Side-chain swaps in an antibody Fv designed against a Methylobacterium protein

Target, a Methylobacterium protein of unassigned function: MCHRLQILIALTLFAFPVQAAGPGRQATGIFERKEDGYEQGVVVKASGASGYVAEFSVGSRGCGGGVTMKGRSTGPRTILFSKTENGQTCRIMARYSPDLRSVALEEDGCLAWHGASCEFQGTLTRKGR

Starting Fv, with VH and VL each numbered sequentially: VH: QVQLVQSGAEVKKPGASVKVSCKAFGYTFLKYNIHWVRQAPGQGLEWVGWITPNSPYTNYAQKFQGRVTMTRDTSISTAYMELSRLRSDDTAVYYCARNDEKTVYFDIWGQGTMVTVSS VL: DIQMTQSPSSVSASVGDRVTIACRASESISNDLNWYQQRPGKAPQLLIYASNKLHSGVPSRFSGSGSGTDFTLTINSLQPEDFATYYCQQARSRHWTFGGGTKLEIK

This is the structural model for those sequences.
Amino acid sequence: MCHRLQILIALTLFAFPVQAAGPGRQATGIFERKEDGYEQGVVVKASGASGYVAEFSVGSRGCGGGVTMKGRSTGPRTILFSKTENGQTCRIMARYSPDLRSVALEEDGCLAWHGASCEFQGTLTRKGR
Amino acid sequence: QVQLVQSGAEVKKPGASVKVSCKAFGYTFLKYNIHWVRQAPGQGLEWVGWITPNSPYTNYAQKFQGRVTMTRDTSISTAYMELSRLRSDDTAVYYCARNDEKTVYFDIWGQGTMVTVSS
Amino acid sequence: DIQMTQSPSSVSASVGDRVTIACRASESISNDLNWYQQRPGKAPQLLIYASNKLHSGVPSRFSGSGSGTDFTLTINSLQPEDFATYYCQQARSRHWTFGGGTKLEIK
Repeated sequence: MCHRLQILIALTLFAFPVQAAGPGRQATGIFERKEDGYEQGVVVKASGASGYVAEFSVGSRGCGGGVTMKGRSTGPRTILFSKTENGQTCRIMARYSPDLRSVALEEDGCLAWHGASCEFQGTLTRKGR
Repeated sequence: QVQLVQSGAEVKKPGASVKVSCKAFGYTFLKYNIHWVRQAPGQGLEWVGWITPNSPYTNYAQKFQGRVTMTRDTSISTAYMELSRLRSDDTAVYYCARNDEKTVYFDIWGQGTMVTVSS
Repeated sequence: DIQMTQSPSSVSASVGDRVTIACRASESISNDLNWYQQRPGKAPQLLIYASNKLHSGVPSRFSGSGSGTDFTLTINSLQPEDFATYYCQQARSRHWTFGGGTKLEIK
């Protein structure tokens, strides 16, 4: 512990990104928001040792969008998802409730992945248990 | 001179796949969604699904989920519908049609593509 | 999905008659109901949108009414070119659906 902790402290002094403890595997699952004719969803899966992959979707009667993105935790209940394609970067910050039964999504730069009148942004509730 | 022009008739055997194209003319392809609607001989219209051109995002009728794939190529203003594991009751005319994001009706339809599935 | 039920499935009528076609939704769709005309061998064409609004170029003998679950298409003074199949279509939900159609035949 002491030798490994000293090595870890030295690496953080050289501006390595700090990997905050994440929400763990309980962050995975299906989350939805369904309102009259407007639906949002995300399917969050574990990917590798400490990463995530999520499939985001939004749909209404005239607008839709979807994106699959890789994510990394940025805090105990937060995951930042991102994707760059054709010089455009979509970011979605996922902020979980304390009980991990809901997730608030905030997007930035995602207009290439959905229409103008719909968005991934919203608070989604876990489907099932 | 706004129009949607579809690929020609297809004859397929059960178990095969078919891919129908729908090329847009006379309008900005990226501003309109493309829907696919089919009509079996002597039957009514049946919505298959839609694709947005800019994502793309797709949404399929439940009965076609897992057998239909909709794609597009924005460089040639063309949408595609592929239906797999064909069976005889997939014999139909397949139409493409457009709507813009803000309207909820089909104002322009393609001419239709007859797909015949026979053993 | 929202089921759309049309009645009748067919109707025989004469030129000059008034014809009414009904469409019922399995749940409320407000006024998000369209009507299409399909002549034999042709693609469908939009007649009416938003329950009661005529599409550009549609003759005034066509009218639509209703909201919620019950809708009607009325053709006043039937003309020879009106013998076709008529479809209602809801666009309230993410999964658009059509009624089964009403074939209008010459008597």

All structures and outcomes came from computational prediction, and none was confirmed by experiment.

1. VH Ser55Val + VL Trp96Ser ranked better than the starting Fv and became the parent sequence. VH Ser55 had hydrogen-bonded to the backbone of target Gly66 and Trp113. Valine gave up those bonds but still lay against Trp113 and also reached Gly65, suggesting that a small nonpolar group suited this spot. The VL swap removed a hydrogen bond to the backbone of target Arg61, while VH Glu101 gained contact with target Gly62. Neither swap could be credited alone.

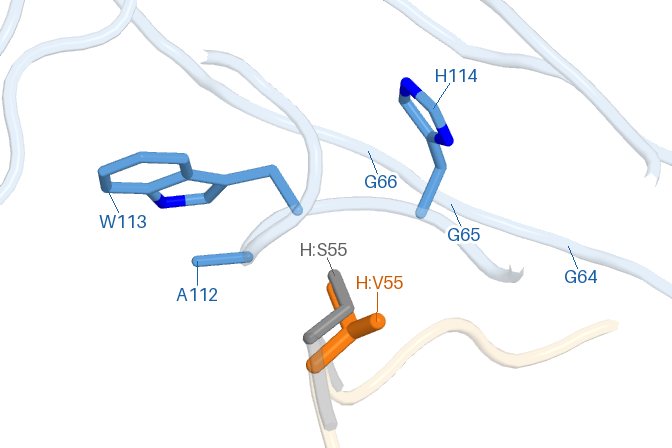
VH Ser55Val near target Gly65, Gly66 and Trp113, with the old side chain in gray, the new one in orange and target residues in blue. These views use one predicted model apiece and draw its polar contacts as dashes; the text counts only contacts that most of the models share.

2. VH Tyr57Phe + VH Glu101Leu was predicted to bind far more weakly than the parent sequence. VH Tyr57 had covered target Val58, Gly59, Gly64 and Gly65, and VH Glu101 had hydrogen-bonded to target Ser117 and the Ala116 backbone. The variant could not be placed reliably, but leucine's inability to make those bonds was a plausible cost.

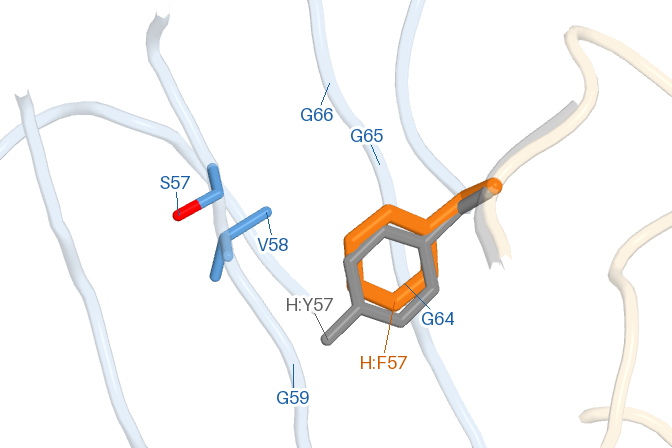
VH Tyr57Phe, overlaid on the parent's pose, near target Val58, Gly59, Gly64 and Gly65.

3. With VL Arg92Lys + VL Ser93Arg + VL Arg94Leu, predicted affinity was lower. VL Arg92 and Arg94 had formed salt bridges with target Asp36 and Glu39, respectively, whereas VL Ser93 had only grazed target Arg61. The new contacts were uncertain, although leucine could not have replaced the charge paired with Glu39.

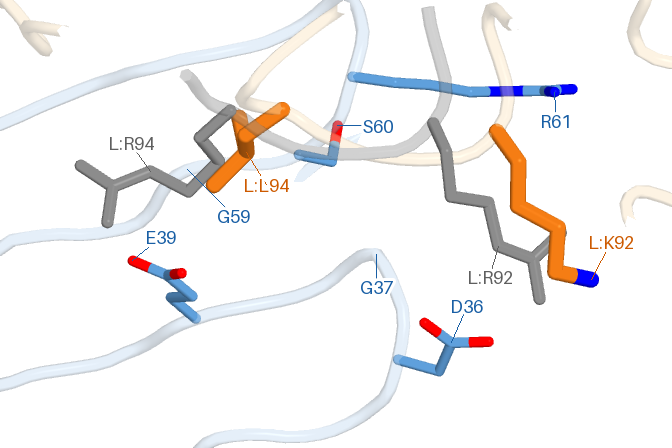
VL Arg94Leu and VL Arg92Lys near target Asp36, Glu39 and Ser60.

4. VH Asn54Asp + VH Tyr57Phe ranked far worse. VH Asn54 had made only marginal contact with target Ala112 and His114, and no dependable pose emerged for the variant. A negative charge near backbone carbonyls may have been unfavorable, or the tyrosine hydroxyl may have mattered.

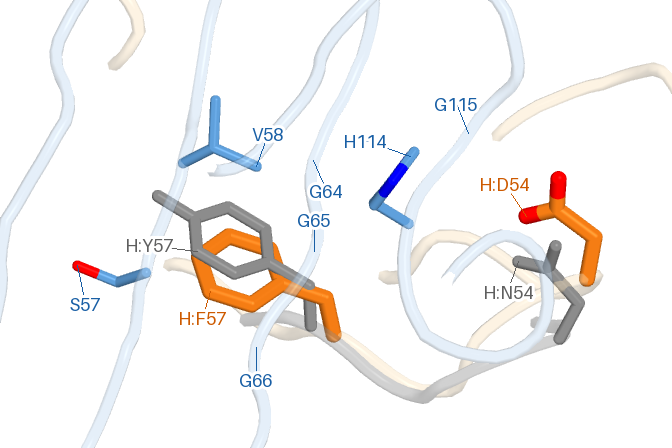
VH Tyr57Phe and VH Asn54Asp near target Val58, Gly65 and His114.

5. VH Asn33Asp + VH Val104Ser gave a much poorer predicted binder. VH Asn33 had hydrogen-bonded to the backbone of target Gly62, and VH Val104 had rested against target Arg61. The binding mode was unresolved, but losing an amide donor and a nonpolar surface could have undermined both contacts with this loop.

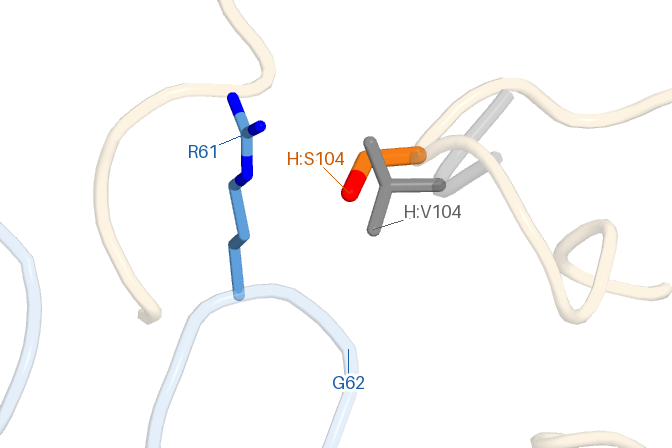
VH Val104Ser, overlaid on the parent's pose, beside target Arg61 and Gly62.

6. VL Asp32Ser + VL Arg92Lys + VL Ser93Thr ranked worse. In the parent sequence, VL Asp32 formed a salt bridge with target Arg61, as did VL Arg92 with target Asp36. Serine may have left Arg61 without a countercharge, though the modelled complex was too uncertain to show this.

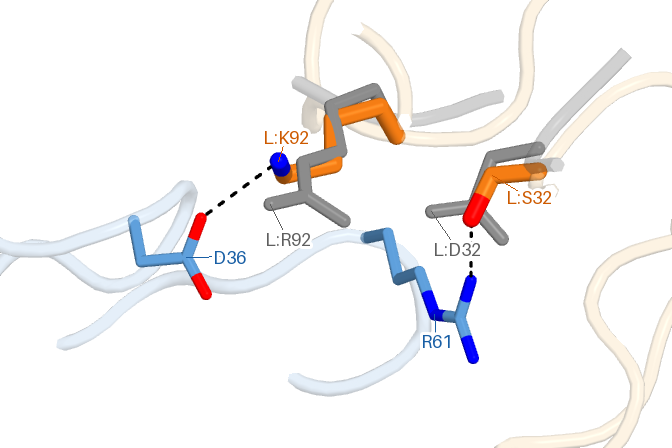
VL Arg92Lys and VL Asp32Ser with target Asp36 and Arg61.

7. Predicted affinity was far lower for VH Asn54Leu + VH Tyr57Ile + VL Ala91Arg. No trustworthy pose was obtained. Branched isoleucine may have fitted the target's glycine-rich strands less well than a flat ring. The backbone of VL Ala91 had hydrogen-bonded to target Arg61, so arginine there also risked charge repulsion.

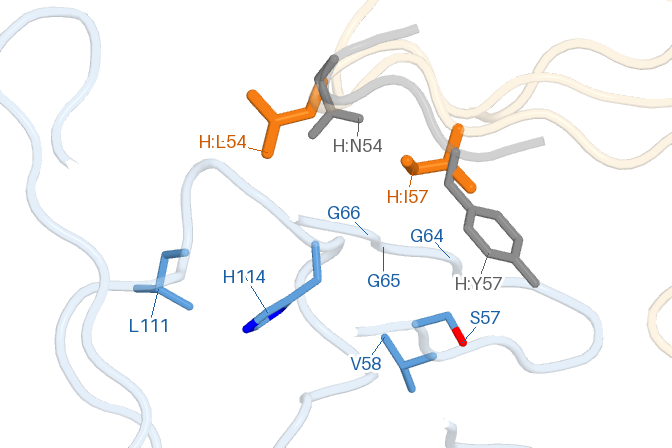
VH Tyr57Ile and VH Asn54Leu near target Val58, Gly65, Leu111 and His114.

8. VH Asn54Lys + VH Val104Leu + VL Ala91Thr was predicted to bind more tightly and became the parent sequence. Where asparagine had scarcely reached the target, the longer lysine hydrogen-bonded to the backbone of Leu111 and His114. Its positive charge plausibly suited the carbonyls at the end of this short helix. VH Leu104 and VL Thr91 preserved the packing and the backbone hydrogen bond to target Arg61, respectively, while VH Thr52 drew away from target Gly64. The lysine's contribution was not isolated.

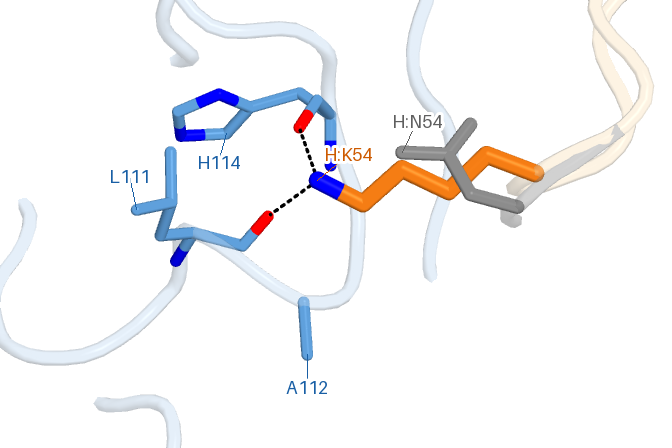
VH Asn54Lys beside target Leu111, Ala112 and His114.

9. VH Leu104Trp + VL Arg94Gln was a poorer predicted binder than the new parent sequence. Tryptophan touched target Gly62 as well as Arg61. Glutamine stayed against target Ser60 and hydrogen-bonded to the Gly59 backbone, but lost the salt bridge to Glu39. VH Val55 and Tyr57 also slipped off target Gly65. These losses may have outweighed the added contacts.

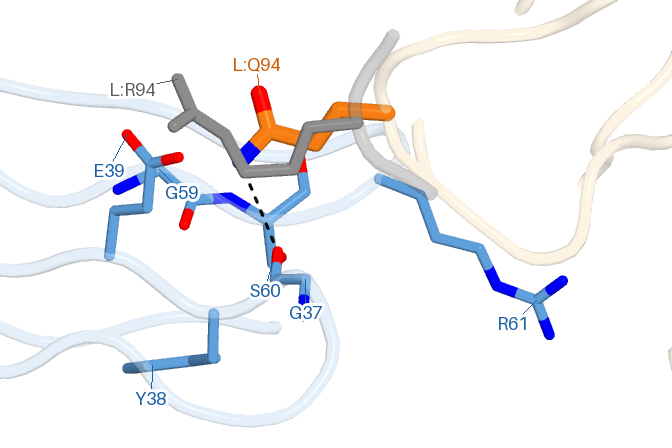
VL Arg94Gln near target Gly37, Glu39, Gly59 and Ser60.

10. With VH Pro56Gly + VH Lys102Tyr, predicted affinity was higher, and both swaps entered the parent sequence. VH Lys102 had made no lasting contact, whereas tyrosine lay against target Ser117. Neither residue at VH 56 engaged the target steadily, so any benefit from glycine was probably indirect, perhaps through loop flexibility. The gain came despite losing the salt bridge from VL Arg92 to target Asp36 and the contact of VH Val55 with target Gly65.

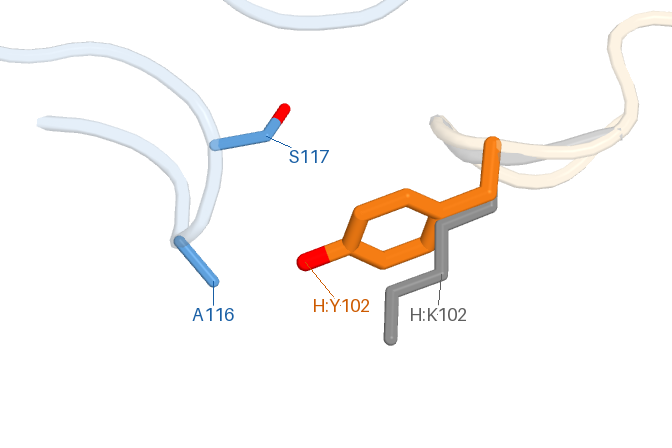
VH Lys102Tyr beside target Ala116 and Ser117.

11. VH Lys54Leu + VH Val55Tyr ranked far worse than this parent sequence. Leucine lost the hydrogen bonds to target Leu111 and His114 and found no stable partner. Tyrosine spread across target Gly65 and Ala112 through Gly115 and bonded to the His114 backbone. This broader coverage apparently did not compensate, and the bulk may have disturbed other sites, since VH Glu101 lost its packing against target Ala116, as did VL Arg94 against target Gly59.

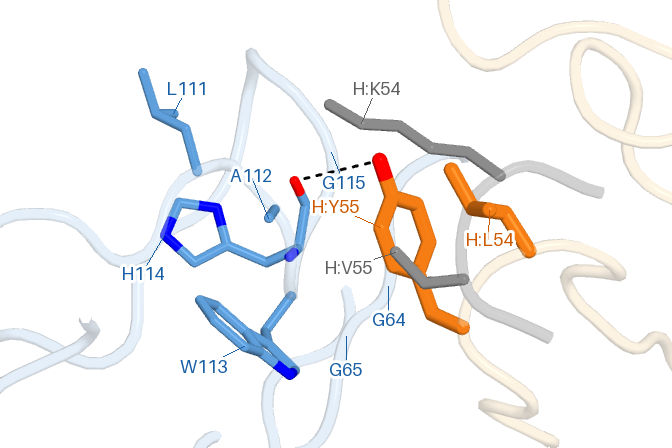
VH Val55Tyr and VH Lys54Leu near target Gly65, Leu111, Trp113 and His114.

12. VH Tyr57Val + VH Tyr102Ile + VL Arg92Gly was predicted to bind more weakly. Valine still met target Gly64 and Gly65 but no longer Val58 or Gly59, and isoleucine only brushed target Ser117. VL 92 remained at the margin of target Arg61. Reduced coverage after losing the two rings was the likeliest explanation.

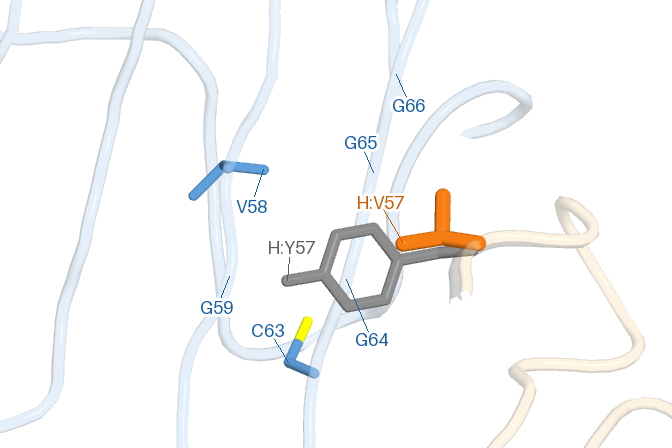
VH Tyr57Val near target Val58, Gly59, Gly64 and Gly65.

13. VH Lys54Leu + VH Glu101Tyr produced a far poorer predicted binder. The swaps removed the amine bonded to target Leu111 and His114 and the carboxylate bonded to target Ala116 and Ser117. Losing both polar anchors could account for the outcome, although the variant's own contacts could not be established.

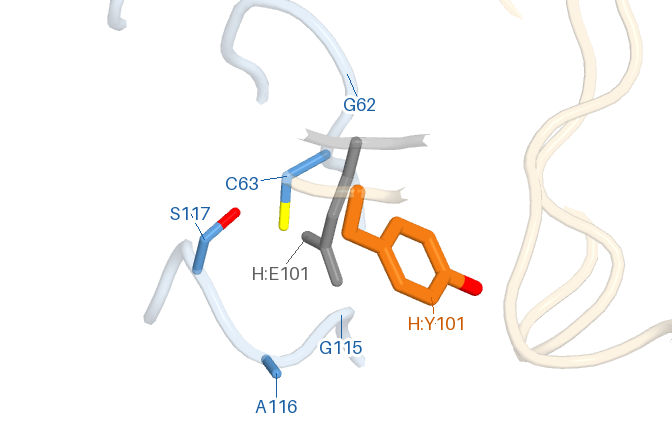
VH Glu101Tyr near target Cys63, Ala116 and Ser117.

14. For VH Thr52Leu + VH Tyr57Ala + VL Arg94His, predicted affinity was far lower. Leucine settled against target Gly64, but alanine retained only that glycine from the patch tyrosine had covered. Histidine kept the arginine's neighbors and bonded to the backbone of target Gly37, yet made no salt bridge to Glu39. The missing ring and charge probably dominated, even though VL Arg92 again paired with target Asp36.

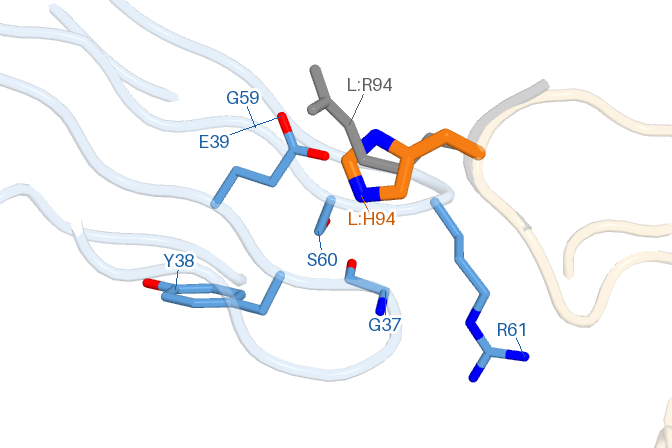
VL Arg94His near target Gly37, Glu39, Gly59 and Ser60.

15. VH Glu101Lys + VL Arg94Gly ranked far worse. The complex could not be modelled with confidence. Lysine could not have accepted the glutamate's hydrogen bonds from target Ala116 and Ser117, and glycine offered no side chain to target Glu39, so both sites were probably compromised.

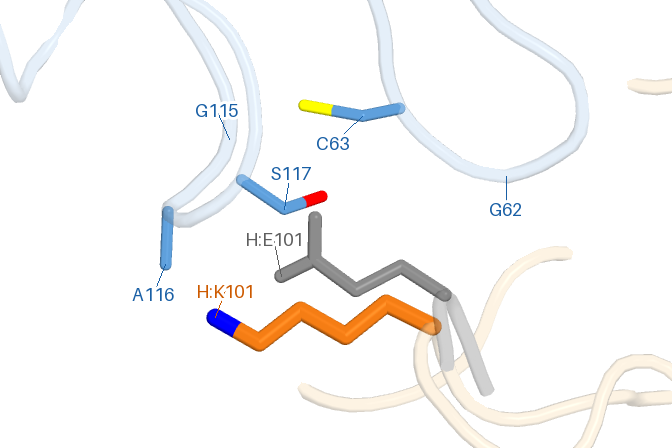
VH Glu101Lys, overlaid on the parent's pose, near target Cys63, Ala116 and Ser117.

The best design overall came from trial 10: VH: QVQLVQSGAEVKKPGASVKVSCKAFGYTFLKYNIHWVRQAPGQGLEWVGWITPKVGYTNYAQKFQGRVTMTRDTSISTAYMELSRLRSDDTAVYYCARNDEYTLYFDIWGQGTMVTVSS VL: DIQMTQSPSSVSASVGDRVTIACRASESISNDLNWYQQRPGKAPQLLIYASNKLHSGVPSRFSGSGSGTDFTLTINSLQPEDFATYYCQQTRSRHSTFGGGTKLEIK

It carried VH Asn54Lys + Ser55Val + Pro56Gly + Lys102Tyr + Val104Leu and VL Ala91Thr + Trp96Ser. It ranked far better than the starting Fv, and its interface was predicted with confidence.

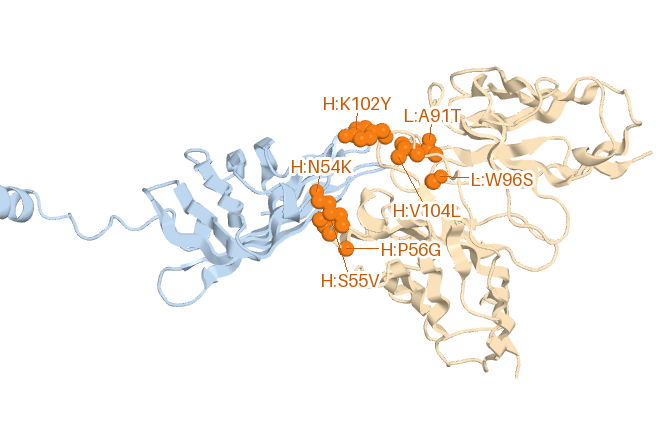
The final complex, with the target in pale blue, the Fv in pale orange and side chains that differed from the start as orange spheres.

The predictions favored a binder that enclosed the target's Arg61 loop and engaged the exposed backbone nearby. Target Arg61 was met by an acid at VL 32, the backbone of VL 91 and an aliphatic side chain at VH 104, while VH Asn33 and Trp50 held the adjoining Gly62 and Cys63 segment. Tyrosine was preferred at VH 57 over the glycine-rich strands, glutamate at VH 101 for target Ala116 and Ser117, and arginine at VL 94 for target Glu39. Gains accompanied lysine at VH 54 by the helix end, compact valine at VH 55 against target Trp113, and tyrosine at VH 102 against target Ser117. Because swaps always came in groups, each preference remained an inference. The predictions tolerated losing VL Trp96 and the salt bridge to target Asp36, but disfavored designs that replaced VH Tyr57 or gave up the charges of VH Lys54, VH Glu101, VL Asp32 or VL Arg94, even when bulkier residues added contacts elsewhere.